The target was a STAS/SEC14 domain-containing protein from Flavobacteriaceae.

Target sequence, possibly a single domain: MEEILRTIELEFTTLEFHENFVISRVREGVIISKKQVHDLVEVCSDIYKGKKFVYISKRVNNYNVDPTIYLNIKHVKNLAGIAIVSTKASSINMANFEQVFSKVPFSVFMEMEDALEWVKDILAK

Starting minibinder: SRKRRRIKFEYNSRLQKLEREMKRVARKMIKAYDELEEAEDGDDEDAFEIAELLKELHALLIQLMKEMQDLNQEYEEKLAAQ

Predicted structure:
């Protein structure tokens, strides 16, 4: 069981930081675009300070992502991958579409346990 | 149950059409983005044209994503009314 290092509330999401992954729970009705990504990168950079990590989006609410944000995400050098966890078909369908734009490893899971195993695999390279 | 099957069939048909168009736009955007990244700043008239195309494709993509959200909401409302 991984210990939570810190929880940070942003205007649009709750971030639960672990040693090498962060779980994000975006609020209902949010649109994730350039501004939200900027805030996420800033906070993650402050916490991880260049250490490799995985971003996990646990999609429990309905929200939208501008998928063009993924075109520049490779510039976040210590971001090793993006995992989406959801059991809703509409959320999974949207995540699979977002994956088309991703320049970093990107995977969709129905169970958090599977996403956490993937984190281990990704970081072991 | 017959009504729910009809509702689901119509939803899936509309969703597939929308997803196809969204993927077509996405592929054009990804190609255009890669071409723009390779262009030198300020030295290439093609870079300006590519950037304008990206703006148009991005606006279209955002509109299509809103249509998908509306379609999903319409589907949920129709099922709840049964």
């Amino acid at each position: 069981m991984e210990e939570i290092l810190r929880t940070i509330e942003l205007e649009f999401t709750t971030l639960e930081f672990h040693e090498n992954f962060v779980i994000s729970r975006v609020r209902e009705g949010v649109i994730i675009s350039k501004k939200q990504v900027h805030d996420l990168v800033e906070v993650c950079s402050d916490i991880y300070k260049g250490k490799k990590f995985v971003y996990i989006s646990k999609r429990v609410n309905n929200y939208n992502v501008d998928p063009t944000i993924y075109l520049n995400i490779k510039h976040v050098k210590n971001l090793a991958g993006i995992a989406i966890v959801s059991t809703k078909a509409s959320s999974i369908n949207m995540a699979n579409f977002e994956q088309v734009f991703s320049k970093v490893p990107f995977s969709v899971f129905m169970e958090m346990e599977d996403a956490l195993e993937w984190v281990k695999d990704i970081l072991a390279k | 149950s017959r009504k729910r099957r009809r509702i689901k069939f119509e939803y899936n048909s509309r969703l597939q059409k929308l997803e196809r168009e969204m993927k077509r736009v996405a592929r054009k955007m990804i190609k255009a983005y890669d071409e723009l990244e390779e262009a030198e700043d300020g030295d290439d008239e093609d870079a300006f044209e590519i950037a304008e195309l990206l703006k148009e494709l991005h606006a279209l993509l955002i509109q299509l994503m809103k249509e998908m959200q509306d379609l999903n909401q319409e589907y949920e409302e129709k099922l709840a009314a049964q």

All structures and binding effects described here were computed, and none was measured.

## Variant 1: positions 26 and 30

Judged against the starting binder, A26->W with I30->Y conferred greatly diminished predicted binding. In the binder's first helix, A26 had rested against target F97 and F101, and I30 against target V100 and F101. The variant could not be placed reliably on the target. Crowding by the larger rings was a plausible cause, though neither change could be blamed individually. Both were discarded.

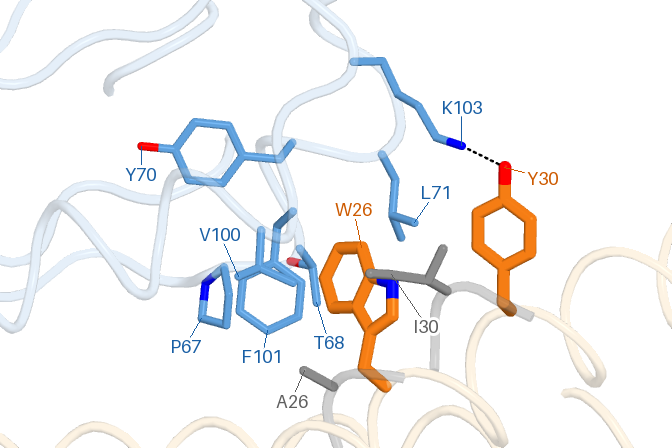
A26->W and I30->Y near target L71, V100 and F101, with old side chains gray, new ones orange and target residues blue. The close-ups each come from a single predicted structure, whose polar contacts are dashed; a bond that most other predictions lack is treated as absent in the text.

## Variant 2: positions 26 and 68

The variant with A26->E and M68->I was predicted to bind far worse and was dropped. Binder M68, in the second helix, had lain against target N93 and M94. Again no dependable complex emerged. Burying a charge beside the target's phenylalanines would be costly, but the branched isoleucine might also have fitted poorly.

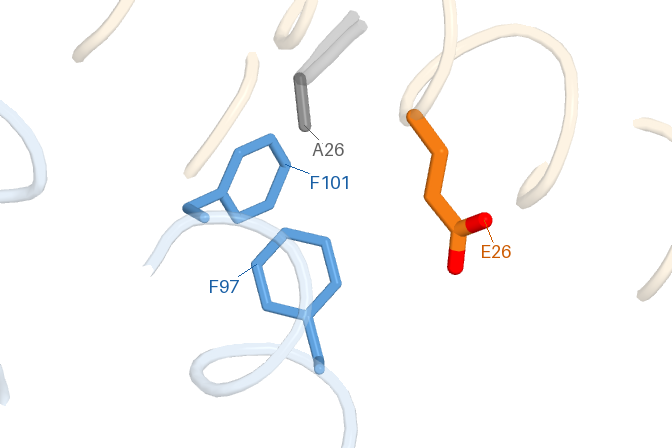
A26->E beside target F97 and F101.

## Variant 3: positions 61 and 69

Given L61->F and Q69->F, predicted binding fell sharply. In the second helix, L61 had nestled among target P67, F97 and F101, while Q69 hydrogen-bonded to target N64. With no trustworthy pose, the cause remained uncertain: phenylalanine might have overfilled the first site, and its side chain could not hydrogen-bond at the second. Neither change was kept.

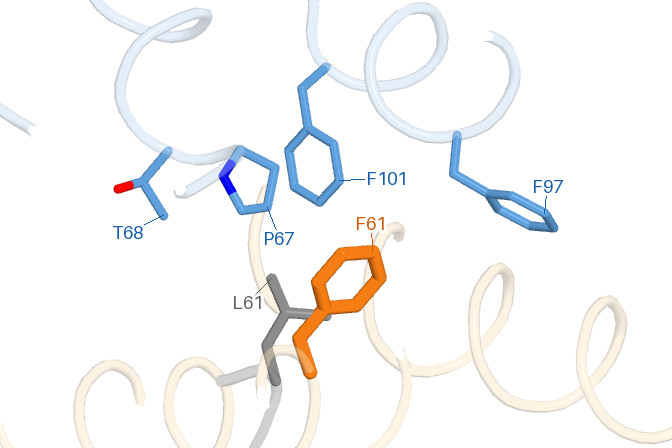
L61->F among target P67, T68, F97 and F101.

## Variant 4: positions 33 and 69

Relative to the starting binder, Y33->H with Q69->R conferred improved predicted binding. Histidine, in the first helix, preserved tyrosine's contact with target L71 and its hydrogen bond to target N72, though it packed less against N72. Arginine kept the hydrogen bond to target N64 and also lay against that residue. Either the compact ring or arginine's longer reach could have helped. This variant became the parent sequence, the basis for further changes.

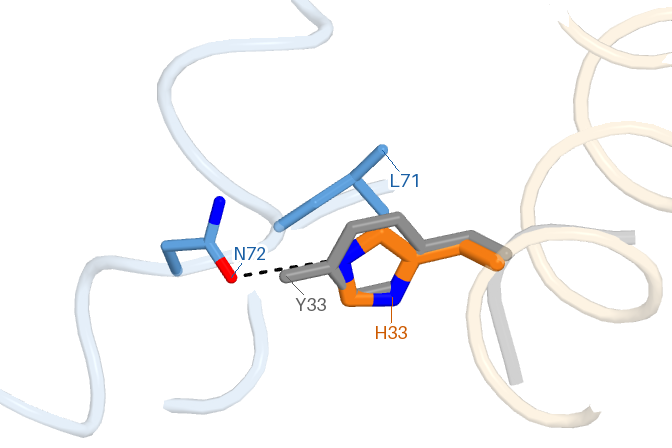
Y33->H beside target L71 and N72.

## Variant 5: positions 19 and 62

With E19->M and I62->M, the binder was expected to bind better. E19 had only grazed target N93, whereas M19 reached target F97. On the second helix, M62 settled against target D66, which isoleucine had merely brushed. Binder L15 and K23 also gained contacts, with target N93 and F97 respectively. The flexible methionines probably extended the buried surface, and both entered the parent sequence.

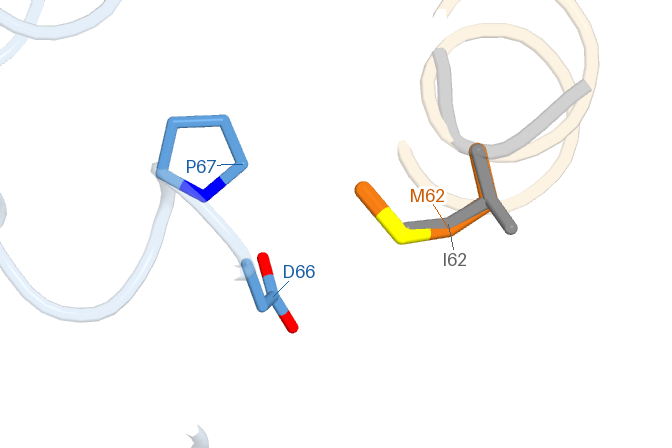
I62->M beside target D66 and P67.

## Variant 6: position 33

Predicted binding dropped with H33->Q. Glutamine lost the hydrogen bond to target N72 and scarcely reached target L71. This single change suggested that polarity alone was insufficient here, and that a rigid ring served to cover the leucine while positioning a hydrogen-bonding group. H33 stayed.

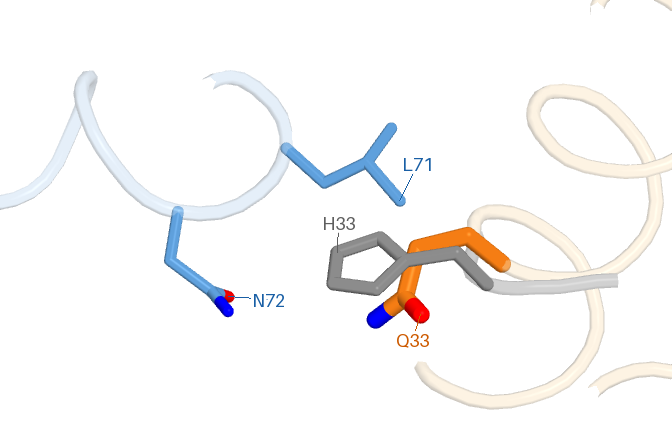
H33->Q beside target L71 and N72.

## Variant 7: positions 34 and 65

Judged against the parent sequence, D34->K with M65->K greatly diminished predicted binding. Binder D34 had formed a salt bridge with target K103, but K34 found no lasting partner. Binder M65 had touched target P67 and F97; K65 kept P67, traded F97 for M94 and hydrogen-bonded to the backbone of target V65. Binder L15 also lost target N93. The broken ion pair and a charge in hydrophobic surroundings were both plausible penalties, and the changes were rejected.

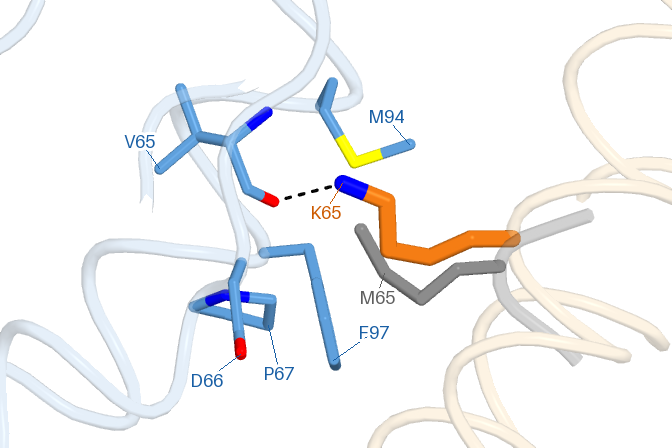
M65->K among target V65, D66, P67, M94 and F97.

## Variant 8: positions 30 and 33

The variant carrying I30->Y and H33->I was modelled as binding far worse. Tyrosine left isoleucine's seat on target V100 and F101 for L71 and K103, hydrogen-bonding to the F101 backbone. Binder I33 hardly met target L71 and could not hydrogen-bond to N72. Binder K23 and A26 also lost target F97, and D34 lost its salt bridge, suggesting a disturbance along the first helix. The parent sequence was retained.

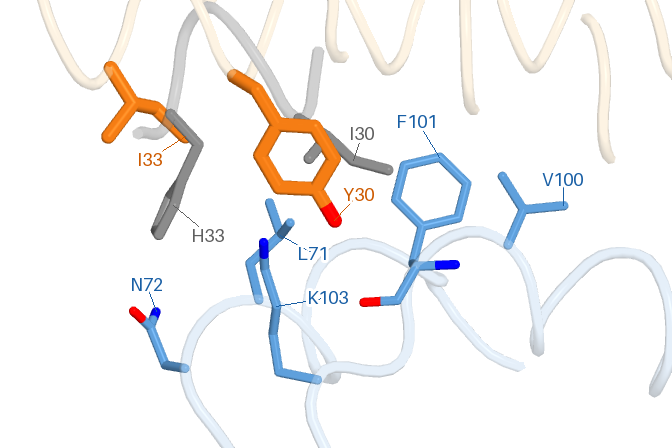
I30->Y and H33->I near target L71, N72, V100, F101 and K103.

## Variant 9: position 68

Given M68->R, predicted binding rose. Arginine maintained methionine's contact with target M94 and added hydrogen bonds to target N93 and the backbone of S90. Its hydrocarbon stem and polar tip appeared to suit this mixed surface. The gain came even though binder Y11 and L15 lost their interactions with target N93, and binder M65 lost target F97. R68 was carried forward.

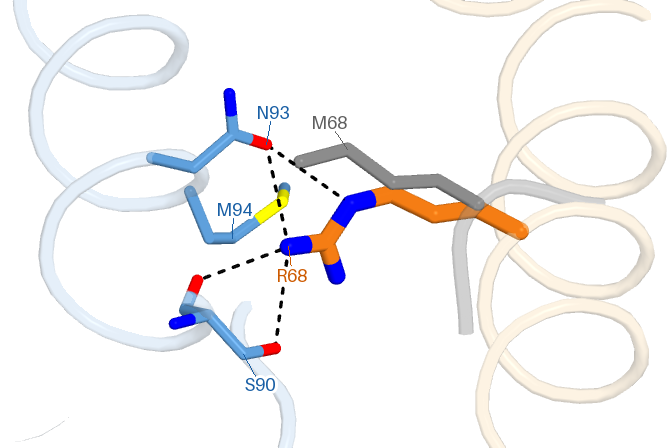
M68->R beside target S90, N93 and M94.

## Variant 10: positions 23 and 29

Compared with the parent sequence, K23->Y with M29->L conferred improved predicted binding. Both lay in the first helix. Lysine had touched target F97; tyrosine covered F97 and V100 and hydrogen-bonded to the F97 backbone. Leucine kept methionine's contact with target T68 but gave up F101. The contacts pointed toward tyrosine's broad ring and hydroxyl, although the pairing left the credit unresolved. Both changes were adopted.

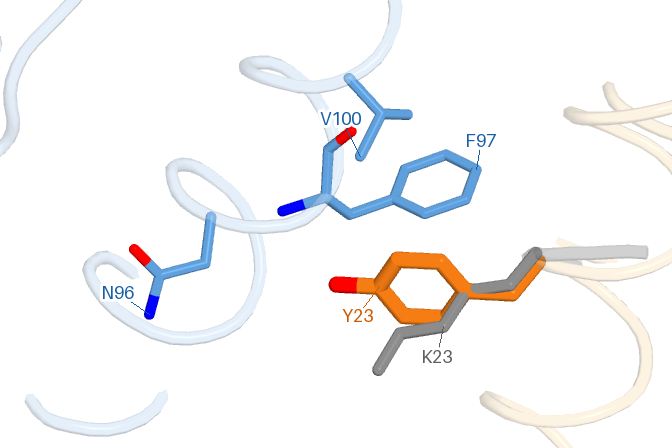
K23->Y beside target N96, F97 and V100.

## Variant 11: position 52

The E52->A variant was predicted to bind about the same. Neither side chain at this second-helix position engaged the target consistently, so removing the charge presumably mattered little. E52 remained.

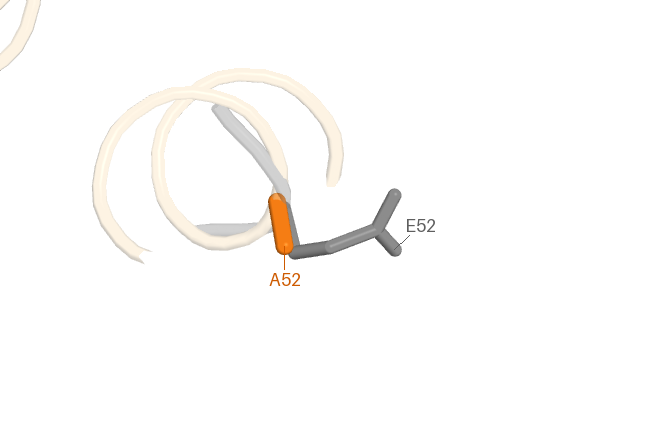
E52->A, with no target residue close enough to show.

## Variant 12: positions 10 and 77

With E10->D and E77->R, predicted binding stayed level. These positions, on the first and second helices respectively, made no persistent target contact before or after, which probably explained why even a charge reversal was tolerated. Neither change was kept.

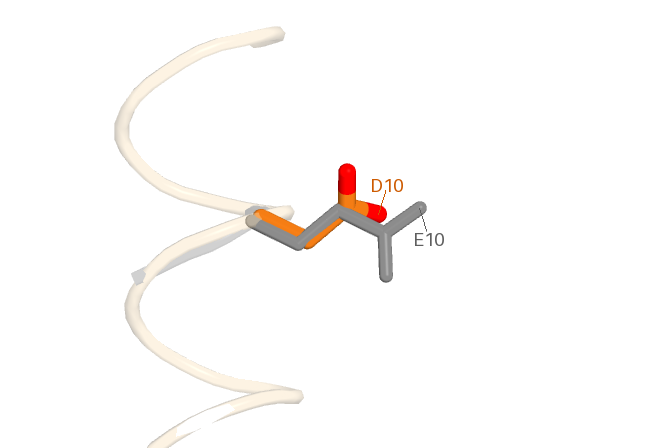
E10->D, with no target residue within drawing distance.

## Variant 13: position 46

Against the parent sequence, D46->E conferred essentially no change in predicted binding. Lengthening this acidic side chain in the second helix left it without a stable partner on the target, just as before. D46 was retained.

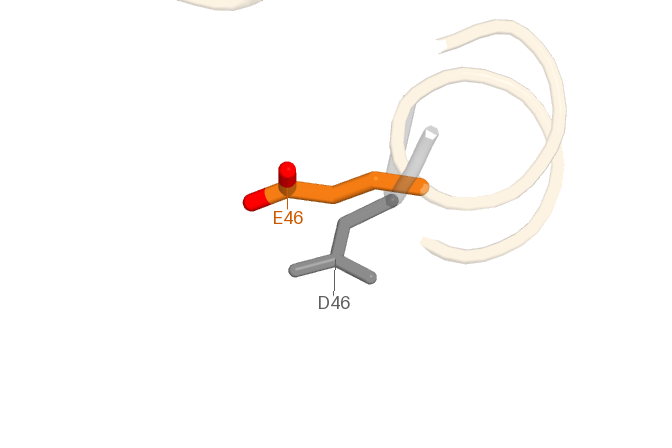
D46->E, with no target residue near enough to appear.

## Variant 14: positions 22 and 23

The variant with M22->L and Y23->K was expected to bind worse. Binder M22 had spanned target M94 and F97, while the shorter leucine reached only F97. Restoring lysine at binder position 23 gave up target V100 and the hydrogen bond to the F97 backbone. Reduced coverage around F97 was a likely cause, though either change might have dominated. Both were set aside.

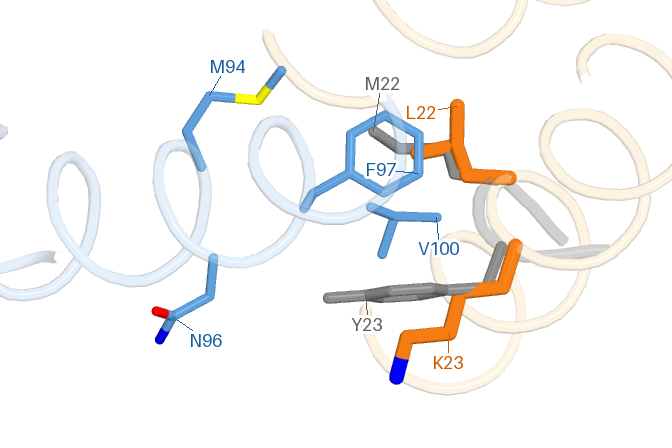
M22->L and Y23->K near target M94, N96, F97 and V100.

## Variant 15: positions 68 and 73

Given R68->N and Q73->A, predicted binding held about level. Asparagine still touched target M94 but lost arginine's hydrogen bonds to target S90 and N93. Binder position 73 had no regular target contact in either form. Meanwhile, binder R69 picked up a hydrogen bond to target N64, and binder E76 formed a salt bridge with target K88. These may have compensated, so arginine's particular bonds did not appear indispensable. The parent sequence stood.

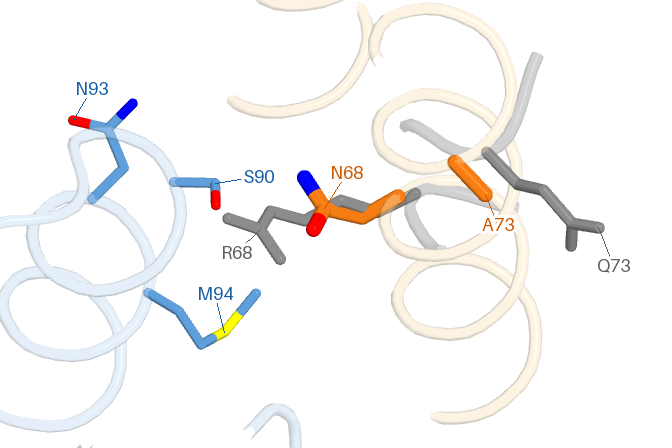
R68->N and Q73->A, shown with target S90, N93 and M94.

## Variant 16: position 30

Judged against the parent sequence, I30->W diminished predicted binding. Like tyrosine earlier, tryptophan left target V100 and F101 and lay against L71 and K103. Binder L29 also shifted from target T68 to F101. This single change supported the inference that large aromatics did not fit isoleucine's site. I30 stayed.

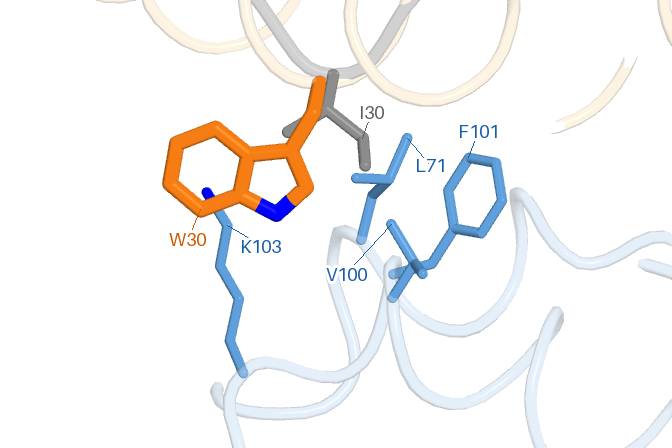
I30->W among target L71, V100, F101 and K103.

## Variant 17: positions 16 and 40

The variant with Q16->K and E40->P was predicted to bind about the same. Neither first-helix position held a target contact before or after. Proline often disrupts helices, but any distortion here apparently spared the interface. Neither change was adopted.

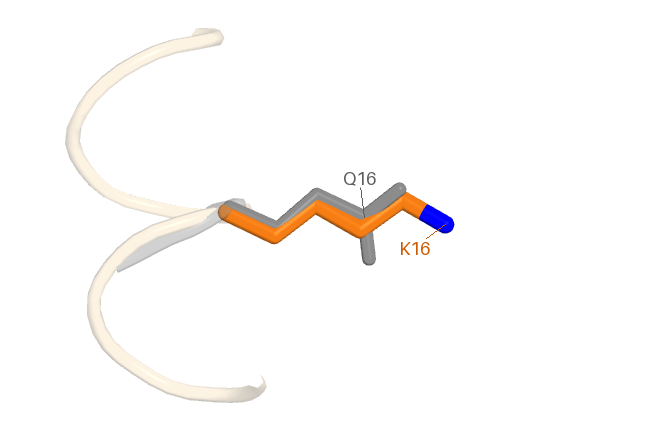
Q16->K, with no target residue close enough to draw.

## The final design and the target's preferences

Variant 10 was the best overall, combining E19->M, K23->Y, M29->L, Y33->H, I62->M, M68->R and Q69->R. It was predicted to bind far better than the starting binder, with a confidently modelled interface.

Final sequence: SRKRRRIKFEYNSRLQKLMREMYRVARKLIKAHDELEEAEDGDDEDAFEIAELLKELHALLMQLMKERRDLNQEYEEKLAAQ

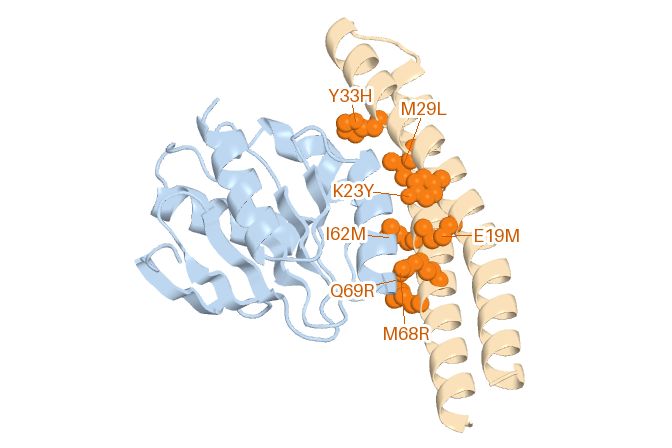
The final complex, with the target pale blue, the binder pale orange and side chains that differ from the start as orange spheres.

The predictions favored hydrophobic coverage of target P67, M94, F97, V100 and F101. The binder supplied it with flexible methionines at 19, 22 and 65, a small alanine at 26, medium aliphatic residues at 30 and 61, and a tyrosine at 23 that also hydrogen-bonded to the target backbone. Binder L29 and M62 extended the coverage to target T68 and D66.

Around this center, the predictions favored matched polar groups: a hydrogen-bonding ring at binder 33 for target L71 and N72, and a polar side chain at binder 68 near target S90, N93 and M94, where arginine outperformed methionine. Binder R69 lay against target N64. Binder D34 and E37 paired with target K103 and K74, and binder H58 hydrogen-bonded to target D66, although those last two binder positions were never varied.

The clearest choices to avoid, by prediction, were tryptophan at binder 30 and glutamine at 33. Tyrosine at 30, isoleucine at 33, bulk at 26 or 61, charge at 26 or 65, and lysine at 34 were also suspect, though tested only in pairs. Changes confined to positions outside the interface offered no predicted gain.